# Designing a minibinder for a Chitinolyticbacter response regulator

The target is a response regulator from Chitinolyticbacter, possibly a single domain of it.

Target sequence: MLTVLILEDHADLLECVAEELECLGHRPICSRTIDEARAQLAKHDDISVLITDLQLDGEMRGEAFALAAQAAHPGLRVVVTTGHSAEKLSEEGRRRFALLCKPYTFDALAQAIASPPPTPGMP

Starting binder sequence: GRVRYFKRKIKRPAREEVRGLPIEDAEEFEEYMEAFFRLVDRLVSRFFRRRRRRRRRGEEEAEEMTDEEIERELMRRMIEMFEKFFFPDR

The two are predicted to dock like this:
Amino acid sequence: MLTVLILEDHADLLECVAEELECLGHRPICSRTIDEARAQLAKHDDISVLITDLQLDGEMRGEAFALAAQAAHPGLRVVVTTGHSAEKLSEEGRRRFALLCKPYTFDALAQAIASPPPTPGMP
Amino acid sequence: GRVRYFKRKIKRPAREEVRGLPIEDAEEFEEYMEAFFRLVDRLVSRFFRRRRRRRRRGEEEAEEMTDEEIERELMRRMIEMFEKFFFPDR
């Protein structure tokens, strides 16, 4: 069981995926904005995984947020969800984050949460 | 039951909308539709769960919505969720 913070700006999708995480045996914490997600990271010291959209409110802010979150919370694992390919991530993002392209299966979601991403510079 | 009825009712138009799309990998697409329909099942269940909680708290004196109004609202929310799940960049 992992505590998973999920950042998704669409409320219905967020809540429905959170319920799927519960069925997978995890504890979801929901957020719709970066400010909410940041507050949850400060409030809960047991968050081990962040799932964040790359594009939030029409702007590509998810990667910058995820990098800052990892810097502030060492050991935080990040799964980035996006409709884009991995080429939208910076080189550092591709090394640090798992990518989960929309649409996705819940097997893929479960795998992304359970495993650290393989990185080219890190065996 | 009523929850199961609406689950089937709102998924039918989504299947018809998808049939008009050019799909290159049918097996992979079916897996994504299965995942999406699990999300739709949760959407419908959550909708009725919230209505039951509101009634228990006395926040509504009479039934607010007809079956037709419920279907329309669930369909609207399902379509929006579909777009966010399949076409997040639009």

All structures and outcomes here were computed by a model, and none was measured experimentally.

## 1. Y32→F and R42→N

These replacements in binder helix 2 left predicted affinity about the same. F32 lay against target P103, Y104 and T105 just as tyrosine had, suggesting the hydroxyl was dispensable. N42 gave up salt bridges to target E19 and E20, but hydrogen-bonded to E20 and the C16 backbone, perhaps in compensation. The starting binder remained the working design.

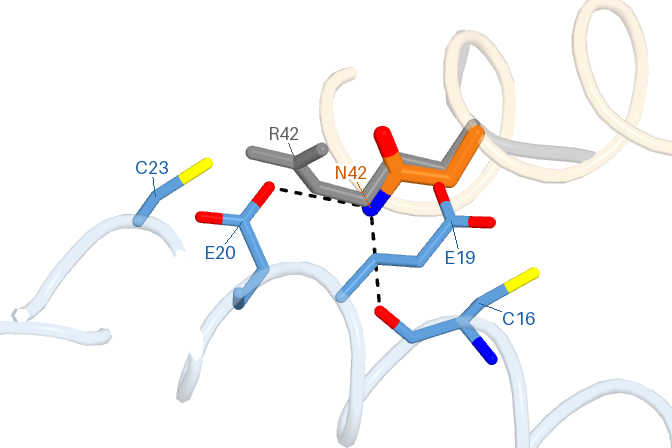
R42→N near target C16, E19, E20 and C23, with the old side chain gray, the new one orange and target residues blue. Dashes in these pictures mark polar contacts in a single prediction; the text goes by what most predictions agree on, which may be fewer bonds.

## 2. R46→K, F85→E and P88→V

This design was far inferior by the score and was discarded. It could not be placed reliably on the target. Previously, R46 had paired with target E15 and E19, F85 in helix 4 had covered target P103 and Y104, and loop residue P88 had touched target G83 and K102. Putting a charge on the nonpolar P103 and Y104 surface was a plausible cause.

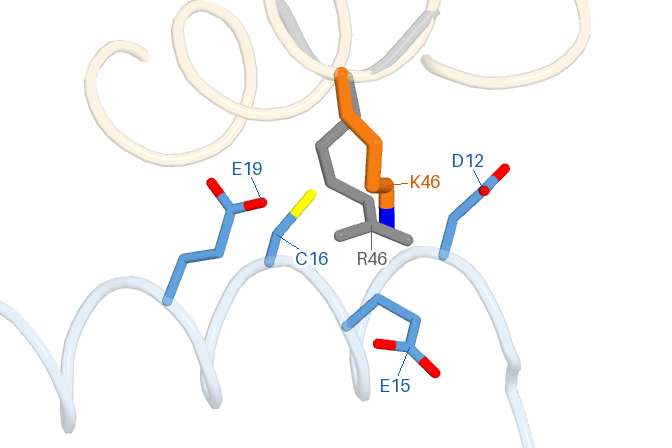
R46→K, overlaid on the earlier pose, near target D12, E15, C16 and E19.

## 3. Y32→P, R42→F and R46→L

The score was essentially unchanged, and the working design stayed. P32 kept only target P103. F42 and L46 forfeited their salt bridges but still lay along the target's acidic helix, with F42 reaching target C23. Binder R50 newly paired with target E15, so gains may have offset losses.

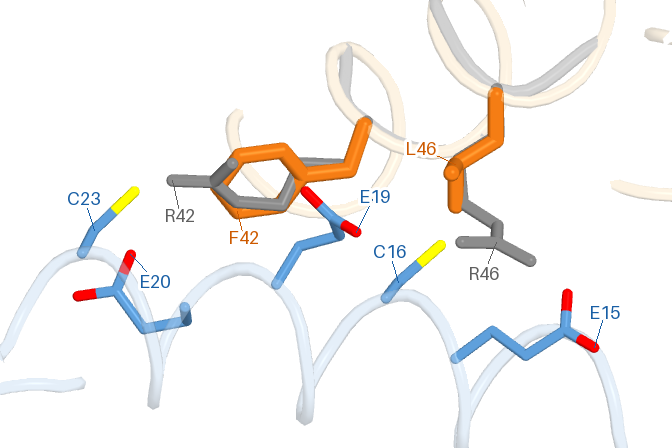
R42→F and R46→L beside target E15, C16, E19, E20 and C23.

## 4. A35→T and F37→L

Predicted affinity increased, and this became the working design. In helix 2, A35 had touched only target F106. The larger threonine also reached target T105, as did binder E31. Position 37 made no lasting target contact before or after, so threonine was the likelier contributor, although it was not tested alone.

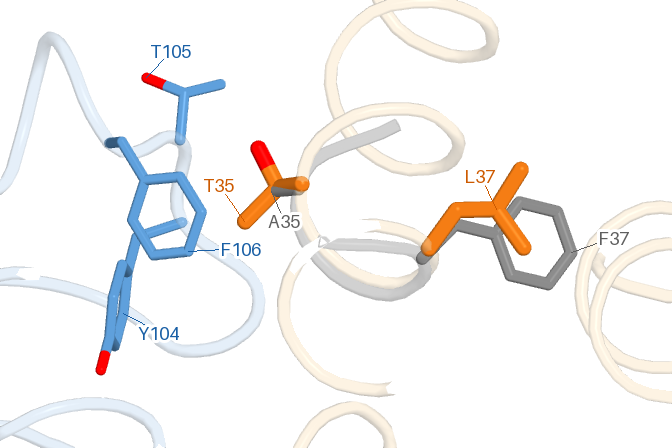
A35→T and F37→L, with target Y104, T105 and F106.

## 5. L43→M, R49→E and P88→Y

The design was inferior by the score and was dropped. M43 touched target D12 as leucine had. E49, however, lost the salt bridge to target E19 and added negative charge near an acidic surface, while Y88 lost proline's contacts with target G83 and K102. Either loss could have mattered.

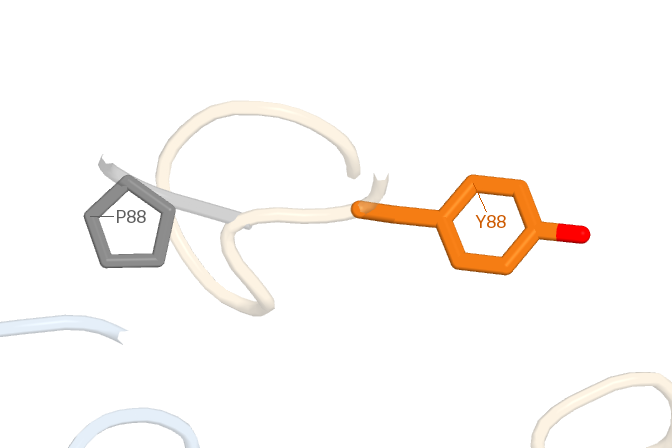
P88→Y, with the old binder overlaid on the new pose and no target residue close enough to draw.

## 6. R42→F, R55→K and E80→S

This combination was superior by the score and became the working design. F42 traded salt bridges for packing across target C16, E19, E20 and C23. In helix 4, E80 had only grazed target H10, whereas S80 hydrogen-bonded to it through both backbone and side chain. Position 55 stayed clear of the target. Since F42 had brought no net gain in design 3, serine may have helped, but neither replacement was isolated.

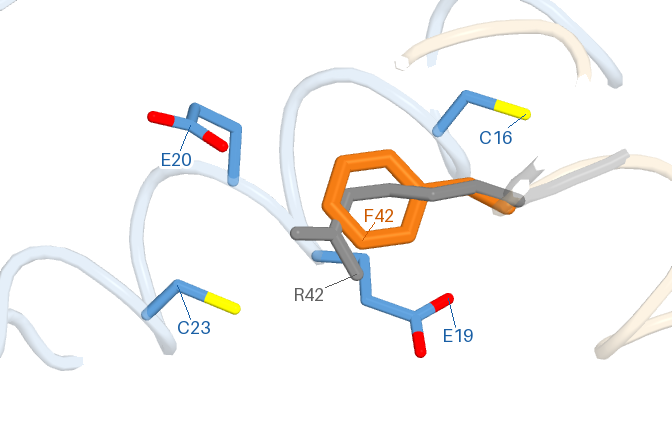
R42→F beside target C16, E19, E20 and C23.

## 7. L39→Q and R49→Q

Predicted affinity decreased sharply, and the pair was rejected. No dependable binding arrangement emerged. L39 in helix 2 had sat among target L13, C16 and F106, a hydrophobic patch probably ill suited to a polar amide. Q49 also lacked the charge that had paired with target E19.

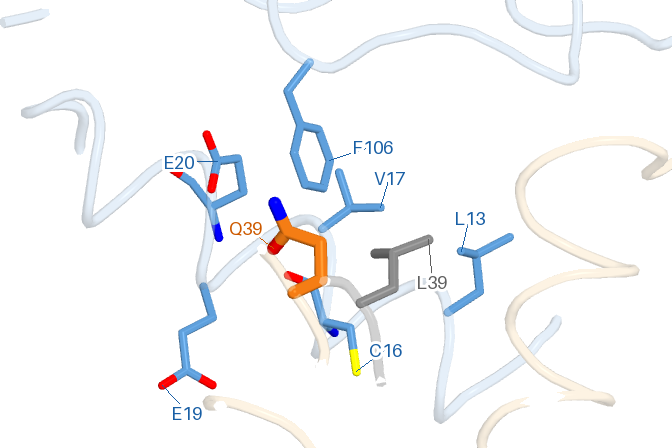
L39→Q, overlaid on the earlier pose, among target L13, C16, V17 and F106.

## 8. R38→K, L43→R and D89→T

By the score, this design was greatly inferior, and it was set aside. Its placement was uncertain. R38 had paired with target E20 and leaned on F106, L43 had touched target D12, and loop residue D89 had hydrogen-bonded to target H84. Without new contacts to inspect, the cause remained unclear.

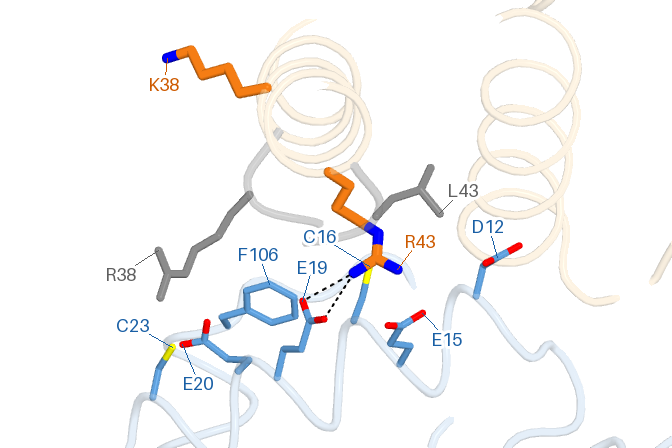
L43→R and R38→K near target D12, E15, E20 and F106.

## 9. R38→Y and F85→L

A large decrease in predicted affinity ruled this pair out. Y38 still touched target F106, but its link to E20 was now a hydrogen bond instead of a salt bridge. F85 had spanned target L13, P103 and Y104, whereas the smaller leucine reached only Y104. Binder E31 and Y32 also lost contacts, suggesting that this edge of the interface had loosened.

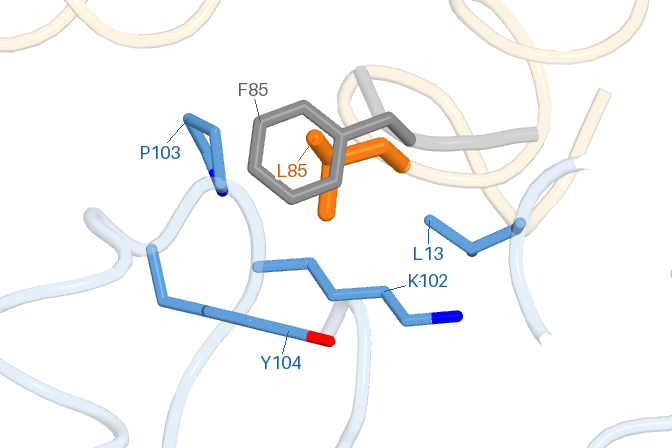
F85→L beside target L13, K102, P103 and Y104.

## 10. E31→F and M81→L

Predicted affinity decreased, so the working design was retained. F31 touched target T105 as glutamate had. In helix 4, L81 kept target H10, D12 and L13 but lost C16, and binder F85 slipped off target L13. Methionine's longer, flexible chain may have fitted this surface better.

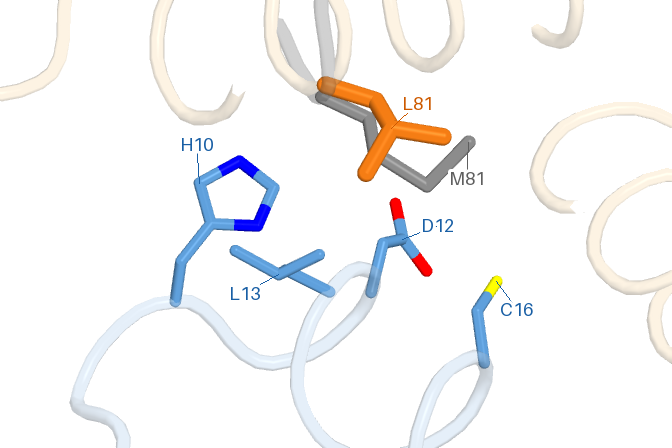
M81→L among target H10, D12, L13 and C16.

## 11. L43→K, R50→K and S80→G

This design proved inferior by the score and was not kept. K43 gained a salt bridge to target D12, and K50 preserved the one to target E15. G80 retained only the backbone hydrogen bond to target H10. Losing the serine hydroxyl, or glycine's tendency to destabilize helices, may have outweighed the added charge pairing.

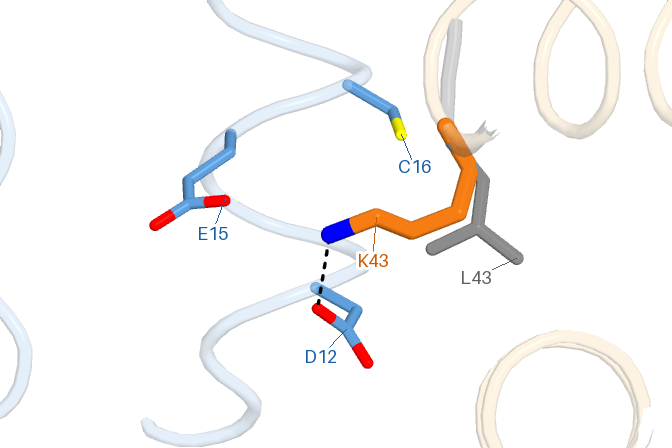
L43→K near target D12, E15 and C16.

## 12. T35→I and K84→R

Predicted affinity fell steeply, and the design was discarded. I35 kept threonine's contacts with target T105 and F106. K84 in helix 4 had formed salt bridges to target E8, D9 and D53, despite the like charge of nearby target K102. Arginine missed D53, and binder L39 lost target L13. The broad guanidinium group may have fitted this acidic pocket poorly.

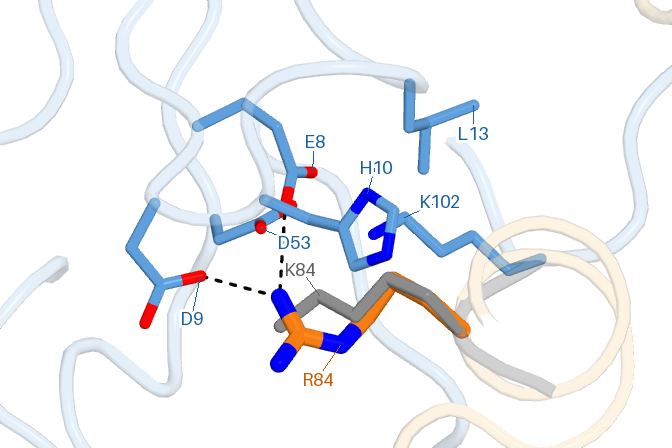
K84→R among target E8, D9, H10, L13, D53 and K102.

## 13. K84→Y, F86→E and D89→T

The result was far inferior by the score and was not carried forward. The model found no convincing complex. Y84 removed the charge facing the target's acidic pocket, E86 put a charge where phenylalanine had rested on target P103, and T89 displaced the aspartate bonded to target H84. Any of these could have contributed.

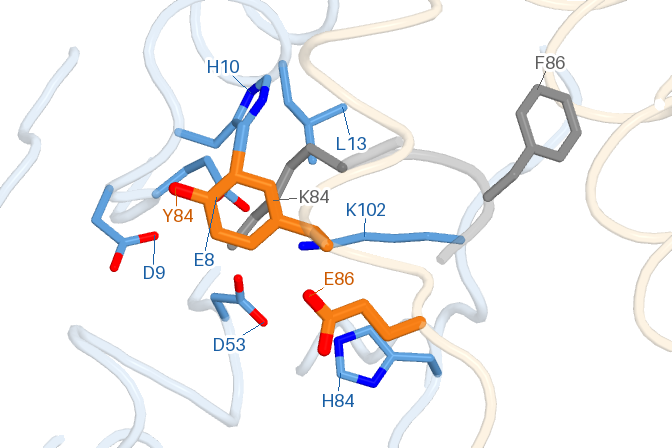
K84→Y and F86→E, with target E8, D9, D53, H84 and K102.

## 14. T35→W, R46→K and S80→N

A steep decrease in predicted affinity left the working design in place. W35 additionally reached target Y104, and K46 paired with target D12 as well as E15. N80 still hydrogen-bonded to target H10, but no longer through its backbone, and binder L39 lost target L13. The contacts did not readily explain so large a decline, though bulky tryptophan may have shifted helix 2.

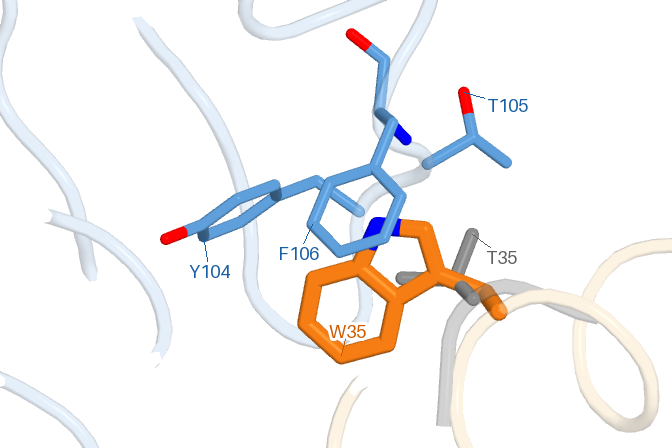
T35→W beside target Y104, T105 and F106.

## 15. S80→A, F85→L and F86→I

This design was also much inferior by the score and was rejected. A80 lost its hydrogen bonds to target H10, while I86 kept contact with target P103. As in design 9, L85 reached only target Y104, strengthening the inference that this position needed a larger ring. Binder R38, L39 and F42 lost contacts too.

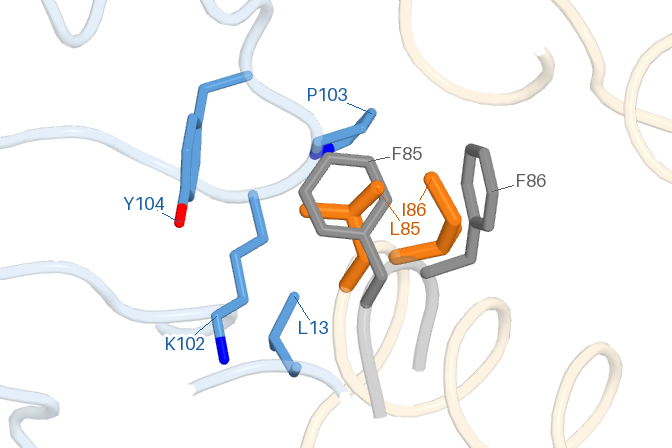
F85→L and F86→I near target L13, K102, P103 and Y104.

## 16. R77→H, M81→Y and K84→Y

Predicted affinity decreased greatly with these helix 4 replacements, which were dropped. No trustworthy placement was found. R77 had paired with target D12, and K84 with the target's acidic pocket, roles that mostly neutral histidine and tyrosine were unlikely to fill. Y81 may also have crowded target L13 and C16.

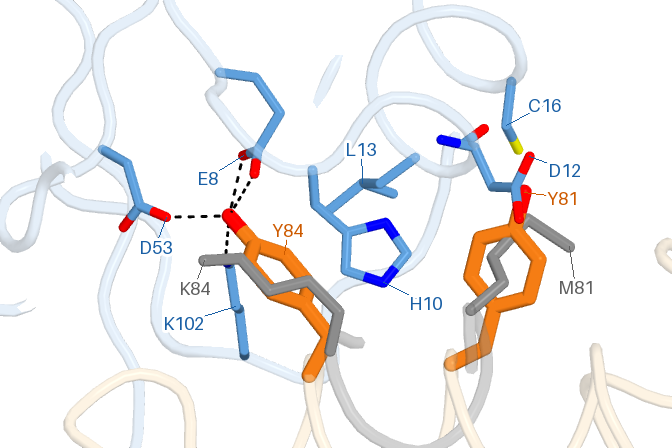
K84→Y and M81→Y among target E8, H10, D12, L13, C16 and D53.

## What the predictions favored

Design 6 was the best overall and was superior to the start by the score. It carried A35→T, F37→L, R42→F, R55→K and E80→S.

Final binder sequence: GRVRYFKRKIKRPAREEVRGLPIEDAEEFEEYMETFLRLVDFLVSRFFRRRRRRKRRGEEEAEEMTDEEIERELMRRMISMFEKFFFPDR

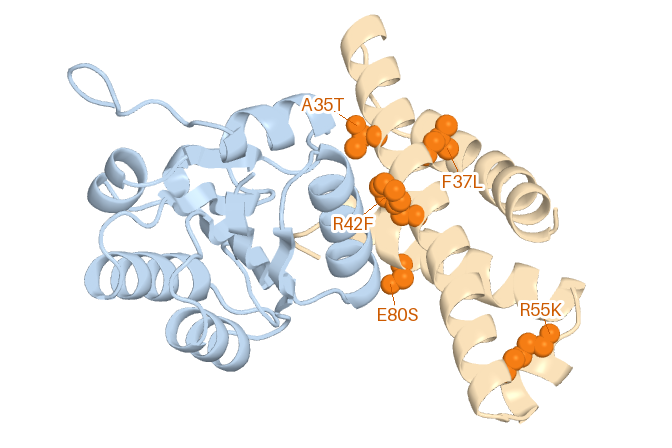
The final complex, with the target pale blue, the binder pale orange and side chains that differ from the start as orange spheres.

Because replacements came in groups, preferences at single positions remained inferences. The predictions favored a hydrophobic center, with binder L39, M81 and F85 covering target L13, C16, P103, Y104 and F106. Phenylalanine at 42 suited the surface near target C23, although arginine and asparagine also appeared workable.

Around this center, they favored positive binder residues facing target acids: R38 at E20, R49 at E19, R46 and R50 at E15, R77 at D12, and especially lysine at 84 in the E8, D9 and D53 pocket. Small polar side chains suited binder position 35, beside target T105 and F106, and position 80, bonded to target H10. The best design also kept F86, P88 and D89 against target P103, K102 and H84.

The predictions weighed against polar or charged residues at binder positions 39, 85 and 86, a smaller side chain at 85, extra bulk at 35, and replacing M81 or K84. An added salt bridge was no guarantee of higher predicted affinity.